# Designing a small binder for a DUF1795 protein

How can a small protein grip a surface where greasy side chains lie among polar and charged ones? It must cover the nonpolar patches without leaving polar groups buried and unpaired. That is the problem posed by this site, a set of strands and loops on a bacterial DUF1795 domain-containing protein.

Target: MTHEQHMILLKQHGQTAMGFDQDKAQHHFTLTANGGIIQVTALNPADQMTRDAIQQHLQQIAVAFGRGDFDKPLVTHGEVPPGVSAMQRHKDEITYTYEPLDRGGLVLIATSNADALQAIHDFLQYQIREHATGESPTVQK

Starting binder, 73 residues: MSEKEKAKLLEEIEVDKNVDGKNIRLYIRAEARKIGKVGKKDLYLYKIEIDLDISDGDFYSRITIYGQALKDQ

Folding the sequences together gives this model.
């Protein structure tokens, strides 16, 4: 599969799983010392439909990930992302908190468990590669 | 009641310089908000805004950076 073909499939699967056109949104993934941050925002400040869909999606994944449900990443990527198995095993030790933004939202991922932390970092590094977002895959200091 | 708190200003920095006849203003604002707990530690959301303004708005750009930390009480 070429990179272009992979990005087309990611977009199609992402539209189905997330409920918005990823060409109208920007993803940003941050690895932190205690977990990480998923940020999604609408590119156009006036695009309320995309903003609302982003917010609904992020609220849903915060609840779903908290119960060990990673079906949306599977649909989006066509595979189980790295780290998901360990995040599922440690679900009671990981906190997912949704925070709204004016143009989208955040999901803050936090844990005090070292194995869960590594799994969260593996998951976010995978997301950076798969979404081709360009940010650093290193832990924010 | 919610454990979420109003954001607290941590730091505000402004640099104002004239370079080659242009005013350059750099404004950095950092704030934090407690948004919950993980175990016995408080979870904080950090927001850092960096504004660059050249010649009173001839060029304006803003970068927003989010971070998080767990803090002992």
């Amino acid at each position: 599969m070429t990179h272009e073909q992979h990005m087309i499939l990611l977009k199609q699967h992402g539209q189905t799983a997330m409920g918005f056109d990823q060409d109208k949104a920007q993803h940003h993934f941050t690895l932190t010392a205690n977990g990480g941050i998923i940020q999604v925002t609408a590119l156009n400040p006036a695009d309320q439909m995309t903003r609302d869909a982003i917010q609904q999606h992020l609220q849903q994944i915060a609840v779903a990930f908290g119960r060990g449900d990673f079906d949306k990443p599977l649909v989006t990527h066509g595979e189980v992302p790295p780290g998901v198995s360990a995040m599922q095993r440690h679900k009671d030790e990981i906190t997912y908190t949704y925070e709204p933004l004016d143009r989208g939202g955040l999901v803050l991922i936090a844990t005090s468990n070292a194995d869960a932390l590594q799994a969260i970092h593996d998951f976010l590094q995978y997301q950076i590669r798969e979404h081709a977002t360009g940010e650093s895959p290193t832990v924010q200091k | 009641m919610s454990e979420k708190e109003k954001a607290k200003l941590l730091e505000e920095i402004e640099v104002d310089k004239n370079v080659d006849g242009k005013n350059i203003r750099l404004y950095i604002r950092a704030e934090a908000r407690k948004i919950g707990k993980v175990g016995k530690k408080d979870l904080y959301l950090y927001k850092i805004e960096i504004d660059l303004d050249i010649s009173d708005g001839d060029f304006y750009s803003r970068i927003t950076i989010y971070g998080q930390a767990l803090k002992d009480q």

All structures and effects on binding described here come from computation, not experiment. Each design is compared with the reference, the best design so far, which at first is the starting binder.

## Design 1

Q: Binder Ile35, on strand 2, packs against target Glu99 and Leu108. Rank Ile35 to Val against the reference: which is predicted to bind more strongly?

A: The variant appears stronger and becomes the reference. Val35 keeps the Glu99 contact, while binder Leu43 takes over packing on Leu108. The smaller side chain may let its neighbor settle against the target.

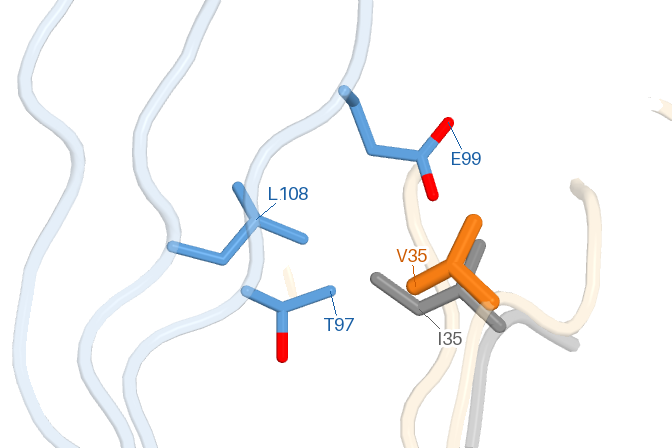
Ile35 to Val near target Thr97, Glu99 and Leu108, with the old side chain gray, the new one orange and target residues blue. Here and below, any dashes link polar atoms that lie close in one sampled model; the text counts only contacts that most of the models share.

## Design 2

Q: Binder Met1, in a loop, rests on target Tyr98 and Pro100; Leu45, on strand 3, rests on Glu99, Leu106 and Leu108. Any predicted binding penalty from Met1 to Ile with Leu45 to Ile?

A: Yes, a penalty. Ile1 has no lasting contact and Ile45 keeps only Leu108, although binder Leu43 and Leu70 gain contacts. Lost packing is the likely cause, but either edit could be responsible.

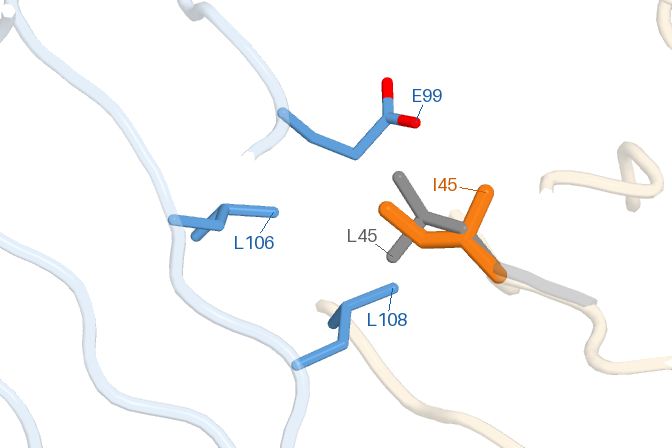
Leu45 to Ile near target Glu99, Leu106 and Leu108.

## Design 3

Q: Binder Val38, on strand 2, packs on target Thr95; Gly67, on strand 4, grazes Ile37 and Gln140. What do Val38 to His and Gly67 to Asn do to modelled binding?

A: They enhance it, and both are carried forward. His38 packs on target Ile94, Thr95 and Thr111, and hydrogen-bonds to Thr95 and the Ser112 backbone. Asn67 makes only light contacts, while binder Gln68 gains a hydrogen bond to target Asn34. A ring that both packs and hydrogen-bonds plausibly suits this threonine-rich patch, though the edits share the credit.

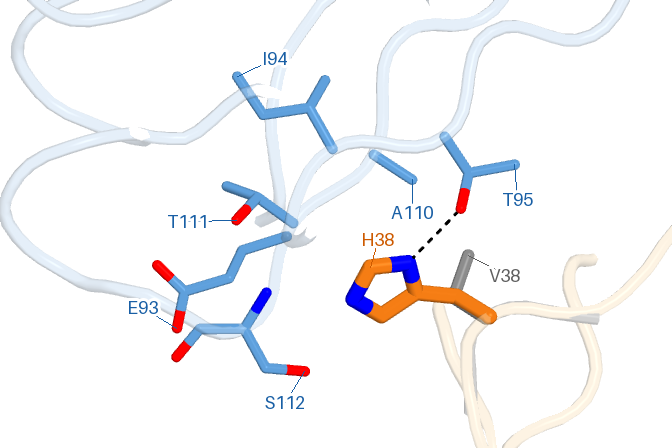
Val38 to His near target Glu93, Ile94, Thr95, Ala110, Thr111 and Ser112.

## Design 4

Q: Binder Asp53, on strand 3, has no steady target contact. Is Asp53 to Glu worth pursuing for predicted binding?

A: Not for binding, which is about unchanged, so the reference stays. Glu53 keeps the charge and likewise finds no target partner.

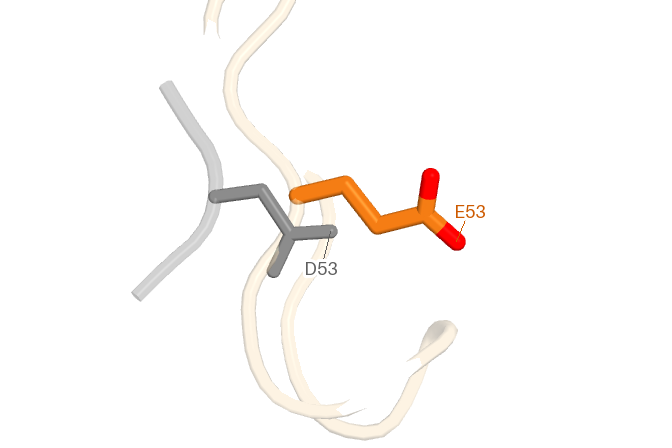
Asp53 to Glu, with no target residue close enough to draw.

## Design 5

Q: Binder Leu70, on strand 4, packs against target Asn34. Which is expected to bind more strongly, Leu70 to Val or the reference?

A: The reference. Val70 only brushes Asn34, probably because it is too short. Despite some contacts gained elsewhere, binder His38 leaves target Ile94, and binder Tyr66 loses its backbone hydrogen bond to target Gln140.

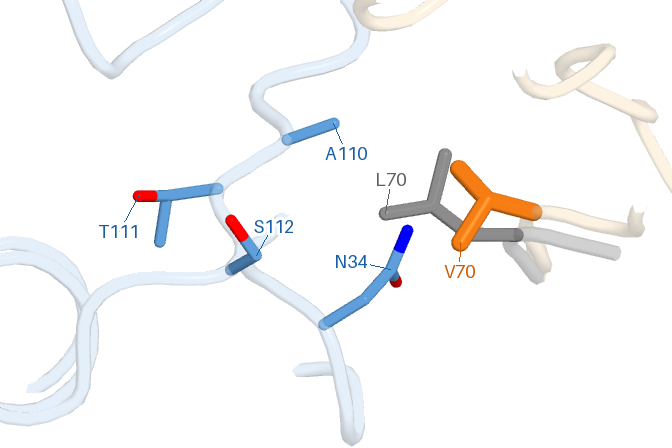
Leu70 to Val near target Asn34, Ala110, Thr111 and Ser112.

## Design 6

Q: Binder His38 packs and hydrogen-bonds around target Thr95 and Ser112, while Leu70 lies on Asn34. Is there a computed binding penalty from His38 to Asp with Leu70 to Phe?

A: There is. Asp38 hardly reaches Thr95 or Ser112, and the Tyr66 bond to Gln140 goes. Phe70 covers Asn34, Ala110 and Thr111, so losing histidine seems the likelier cause, but phenylalanine is not tested alone.

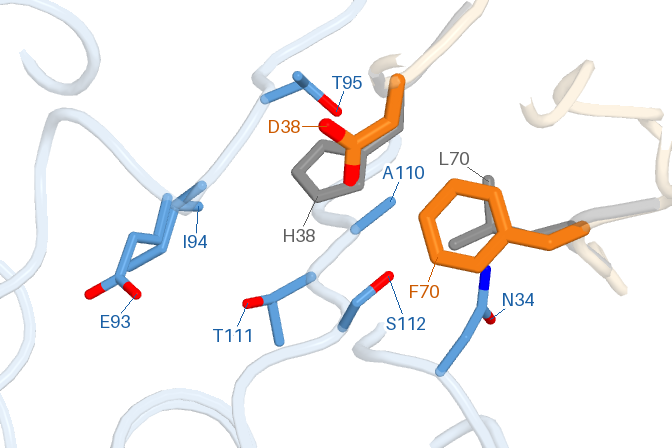
His38 to Asp and Leu70 to Phe near target Asn34, Thr95, Ala110, Thr111 and Ser112.

## Design 7

Q: Binder Gln68, on strand 4, packs on target Thr32, Asn34 and Ile37, and hydrogen-bonds to Thr32, Asn34 and the backbones of Gly36 and Ile109. Explain what Gln68 to Arg does to predicted binding.

A: It impairs it severely, and no reliable bound arrangement emerges. Glutamine's neutral amide both donates and accepts hydrogen bonds. Arginine is longer, charged and only donates, so it probably cannot fit this network.

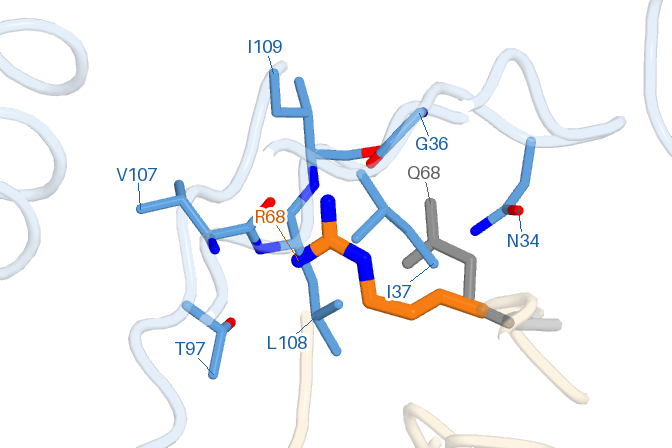
Gln68 to Arg, overlaid on the reference pose, near target Asn34, Gly36, Ile37, Leu108 and Ile109.

## Design 8

Q: Binder Asn67 lightly touches target Thr32, Ile37, Gln140 and Lys141. Does the model make Asn67 to Val worth pursuing?

A: No, it is predicted to bind worse. Val67 only skims Ile37, and its binder neighbors lose hydrogen bonds: Tyr66 to Gln140, and Gln68 to Asn34. Contacts gained elsewhere do not compensate, suggesting that asparagine helps position this strand.

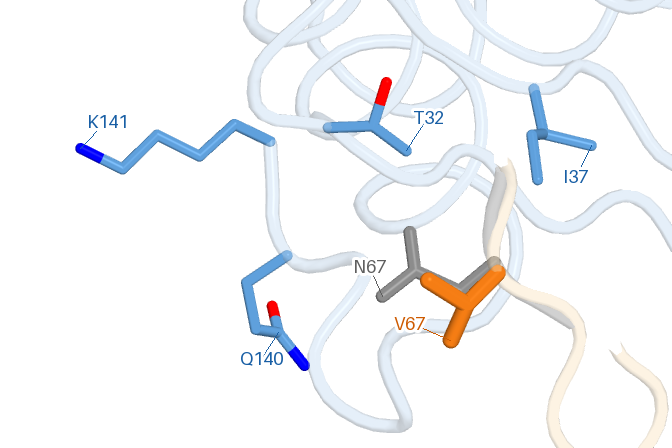
Asn67 to Val near target Thr32, Ile37, Gln140 and Lys141.

## Design 9

Q: Binder Asp16 (strand 1), Ile54 (strand 3) and Gln73 (the tail) lack steady target contacts. How does Asp16 to Asn, Ile54 to Val and Gln73 to Asn rank against the reference in predicted binding?

A: They look equivalent, and the reference stays. None of the new residues engages the target, and binder Asn67 now packing on target Gln140 brings no clear benefit.

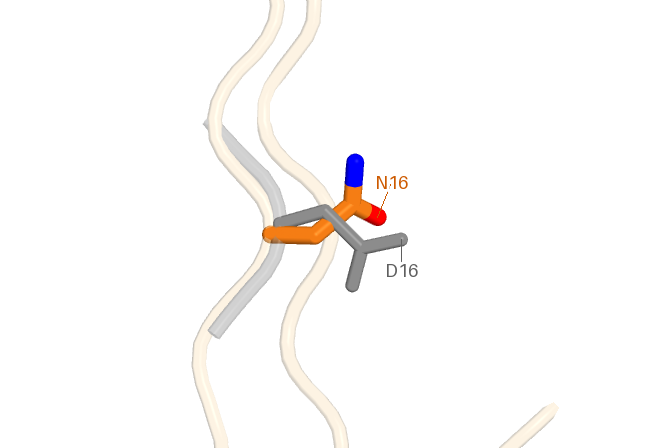
Asp16 to Asn, with no target residue near enough to show.

## Design 10

Q: Binder Leu45 packs on target Leu106 and Leu108. Any expected binding penalty from Leu45 to Arg?

A: Yes. Arg45 still touches both leucines and adds a salt bridge to target Glu99. However, binder Leu43 yields Leu108 to Val35 and Gln68, and the Tyr66 bond to Gln140 and Gln68 bond to Asn34 disappear. The long, charged side chain apparently disturbs more than its salt bridge repays.

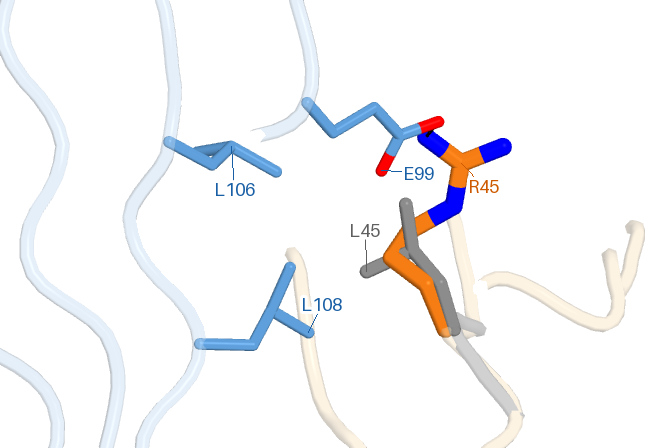
Leu45 to Arg near target Glu99, Leu106 and Leu108.

## Design 11

Q: Binder Leu70 lies against target Asn34. What does Leu70 to Ala do to computed binding?

A: It impairs it. Ala70 scarcely meets Asn34, and Tyr66 again loses its Gln140 bond, though binder His38 and Gln68 gain some packing. As with valine, the side chain seems too short.

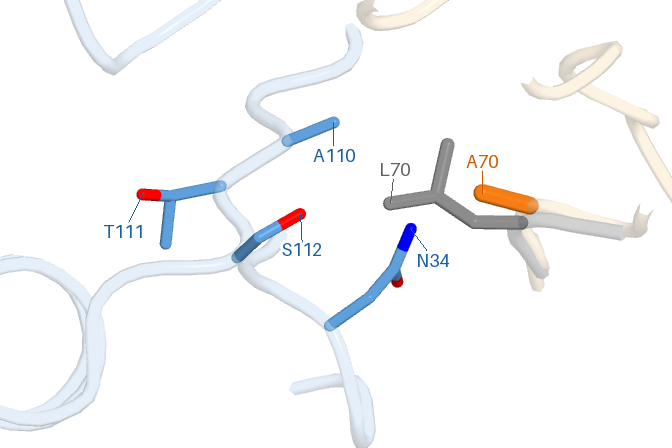
Leu70 to Ala near target Asn34, Ala110, Thr111 and Ser112.

## Design 12

Q: Binder Val35 packs against target Glu99. Is Val35 to Glu worth pursuing for predicted binding?

A: No, it fares far worse, with no trustworthy model of the complex. A carboxylate here would probably repel Glu99 and be poorly solvated beside target Leu108.

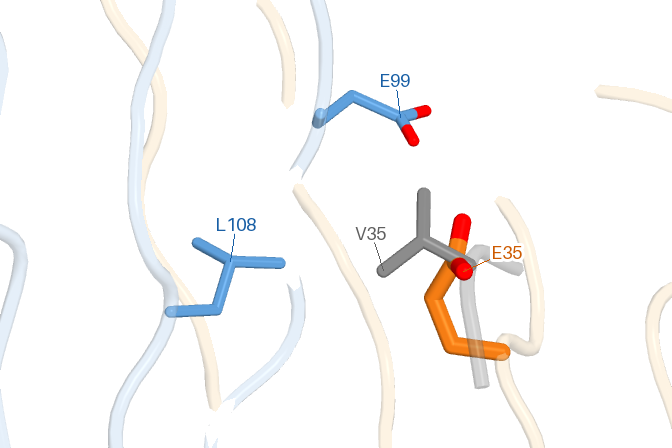
Val35 to Glu near target Glu99 and Leu108.

## Design 13

Q: Binder Ala32 (strand 2), Ile63 (strand 4) and Gln73 make no lasting target contact. Rank Ala32 to Glu, Ile63 to Ser and Gln73 to Asn against the reference: which is modelled to bind more strongly?

A: The variant appears stronger and becomes the reference, with all three edits kept. The new residues remain out of contact, though binder Gln68 gains packing on target Leu108. The contacts do not really explain the gain, and no single edit can be credited.

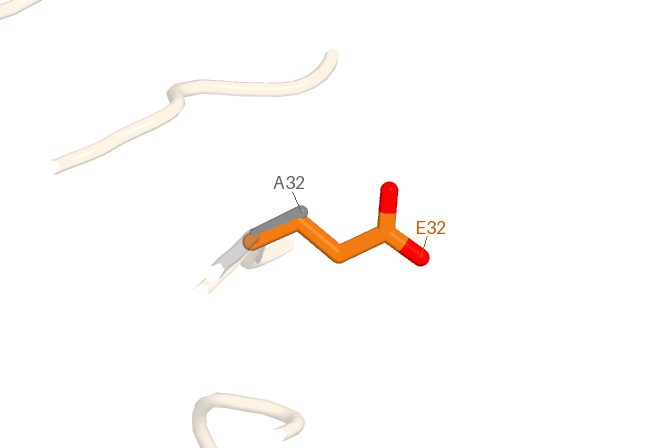
Ala32 to Glu, with no target residue close enough to draw.

## Design 14

Q: Binder Leu43, on strand 3, packs on target Leu108; Asn67 brushes Thr32, Ile37, Gln140 and Lys141; Ala69 grazes Asn34. Any predicted binding penalty from Leu43 to Val, Asn67 to Tyr and Ala69 to Ser?

A: Yes, a large one. Tyr67 packs on target Thr32, Gln140 and Lys141 and hydrogen-bonds to the Ala33 and Gln140 backbones. But Val43 nearly leaves Leu108, Ser69 adds no contact, Tyr66 loses its Gln140 bond, and Gln68 loses its Asn34 packing and Gly36 bond. The new contacts may come at the expense of more valuable ones; the blame cannot be divided.

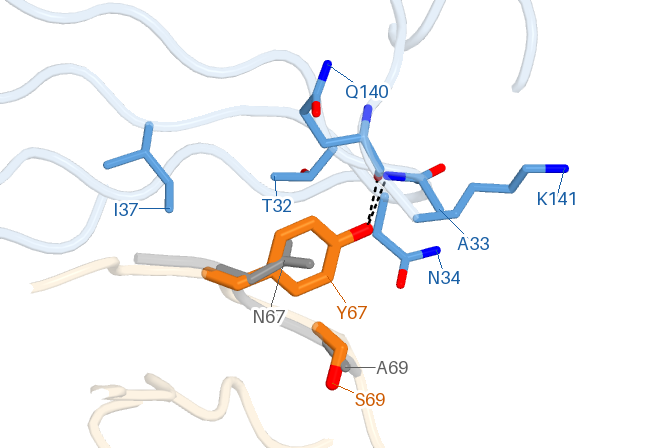
Asn67 to Tyr and Ala69 to Ser near target Thr32, Ala33, Asn34, Ile37, Gln140 and Lys141.

## Design 15

Q: Binder Tyr66, on strand 4, packs on target Gln39, Leu101 and Leu106 and makes the backbone hydrogen bond to Gln140. Explain what Tyr66 to Arg does to expected binding.

A: It impairs it greatly, leaving no dependable bound structure. A flexible, charged side chain is probably a poor substitute for a broad ring lying on leucines.

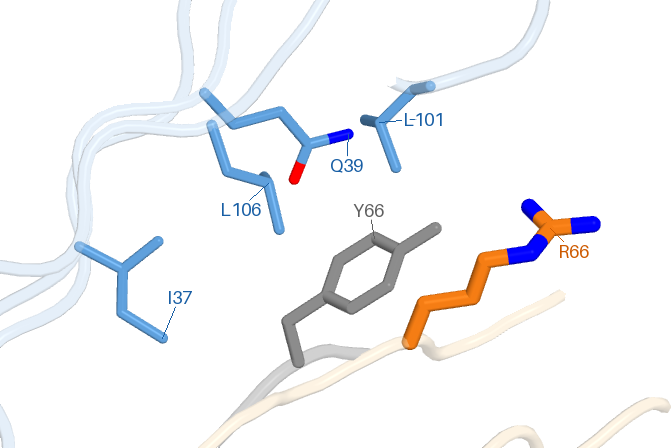
Tyr66 to Arg, overlaid on the reference pose, near target Ile37, Gln39, Leu101 and Leu106.

## Design 16

Q: Binder Arg33, on strand 2, forms a salt bridge with target Glu99, on which Val35 packs. Is Arg33 to Lys with Val35 to Ser worth pursuing for modelled binding?

A: No, it is predicted to bind worse. Lys33 keeps the bridge and Ser35 adds a hydrogen bond to Glu99, but Tyr66 loses its Gln140 bond and Gln68 its Asn34 packing. Either edit might have shifted the fit.

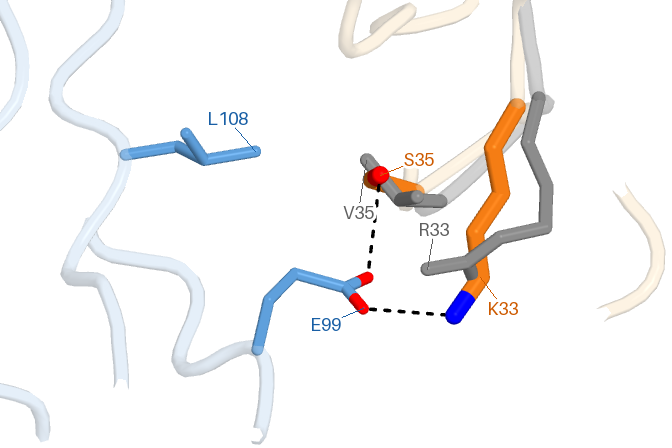
Val35 to Ser and Arg33 to Lys near target Glu99 and Leu108.

## What this target wants

The best binder is design 13, predicted to bind far better than the start, with a confidently modelled interface. It carries Ala32 to Glu, Ile35 to Val, Val38 to His, Ile63 to Ser, Gly67 to Asn and Gln73 to Asn.

Final binder: MSEKEKAKLLEEIEVDKNVDGKNIRLYIRAEERKVGKHGKKDLYLYKIEIDLDISDGDFYSRSTIYNQALKDN

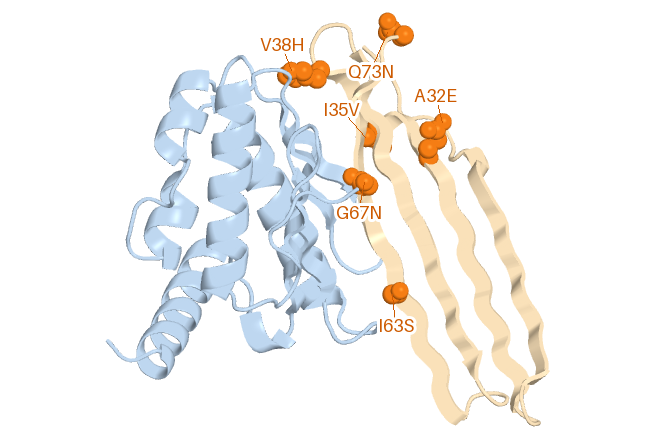
The whole final complex, with the target pale blue, the binder pale orange and side chains that differ from the start as orange spheres.

On binder strand 4, the predictions favor an aromatic Tyr66 over target Leu101 and Leu106, and a neutral Gln68 amide bonded to target Thr32, Gly36 and Ile109. They prefer asparagine to valine at 67, and leucine's reach at 70, against target Asn34.

On strands 2 and 3, they favor leucines at 43 and 45 over the target's leucine patch, a small nonpolar Val35, and His38 packing and hydrogen-bonding at target Thr95. Binder Lys4 and Arg33 supply positive charge to target Glu99. The evidence for 33, 38 and 43 comes only from combined edits.

The predictions disfavor arginine at 45, 66 or 68, glutamate at 35, and short side chains at 70. They also warn against new contacts that disturb existing ones: the backbone hydrogen bond from binder Tyr66 to target Gln140 disappears in many of the designs modelled as weaker.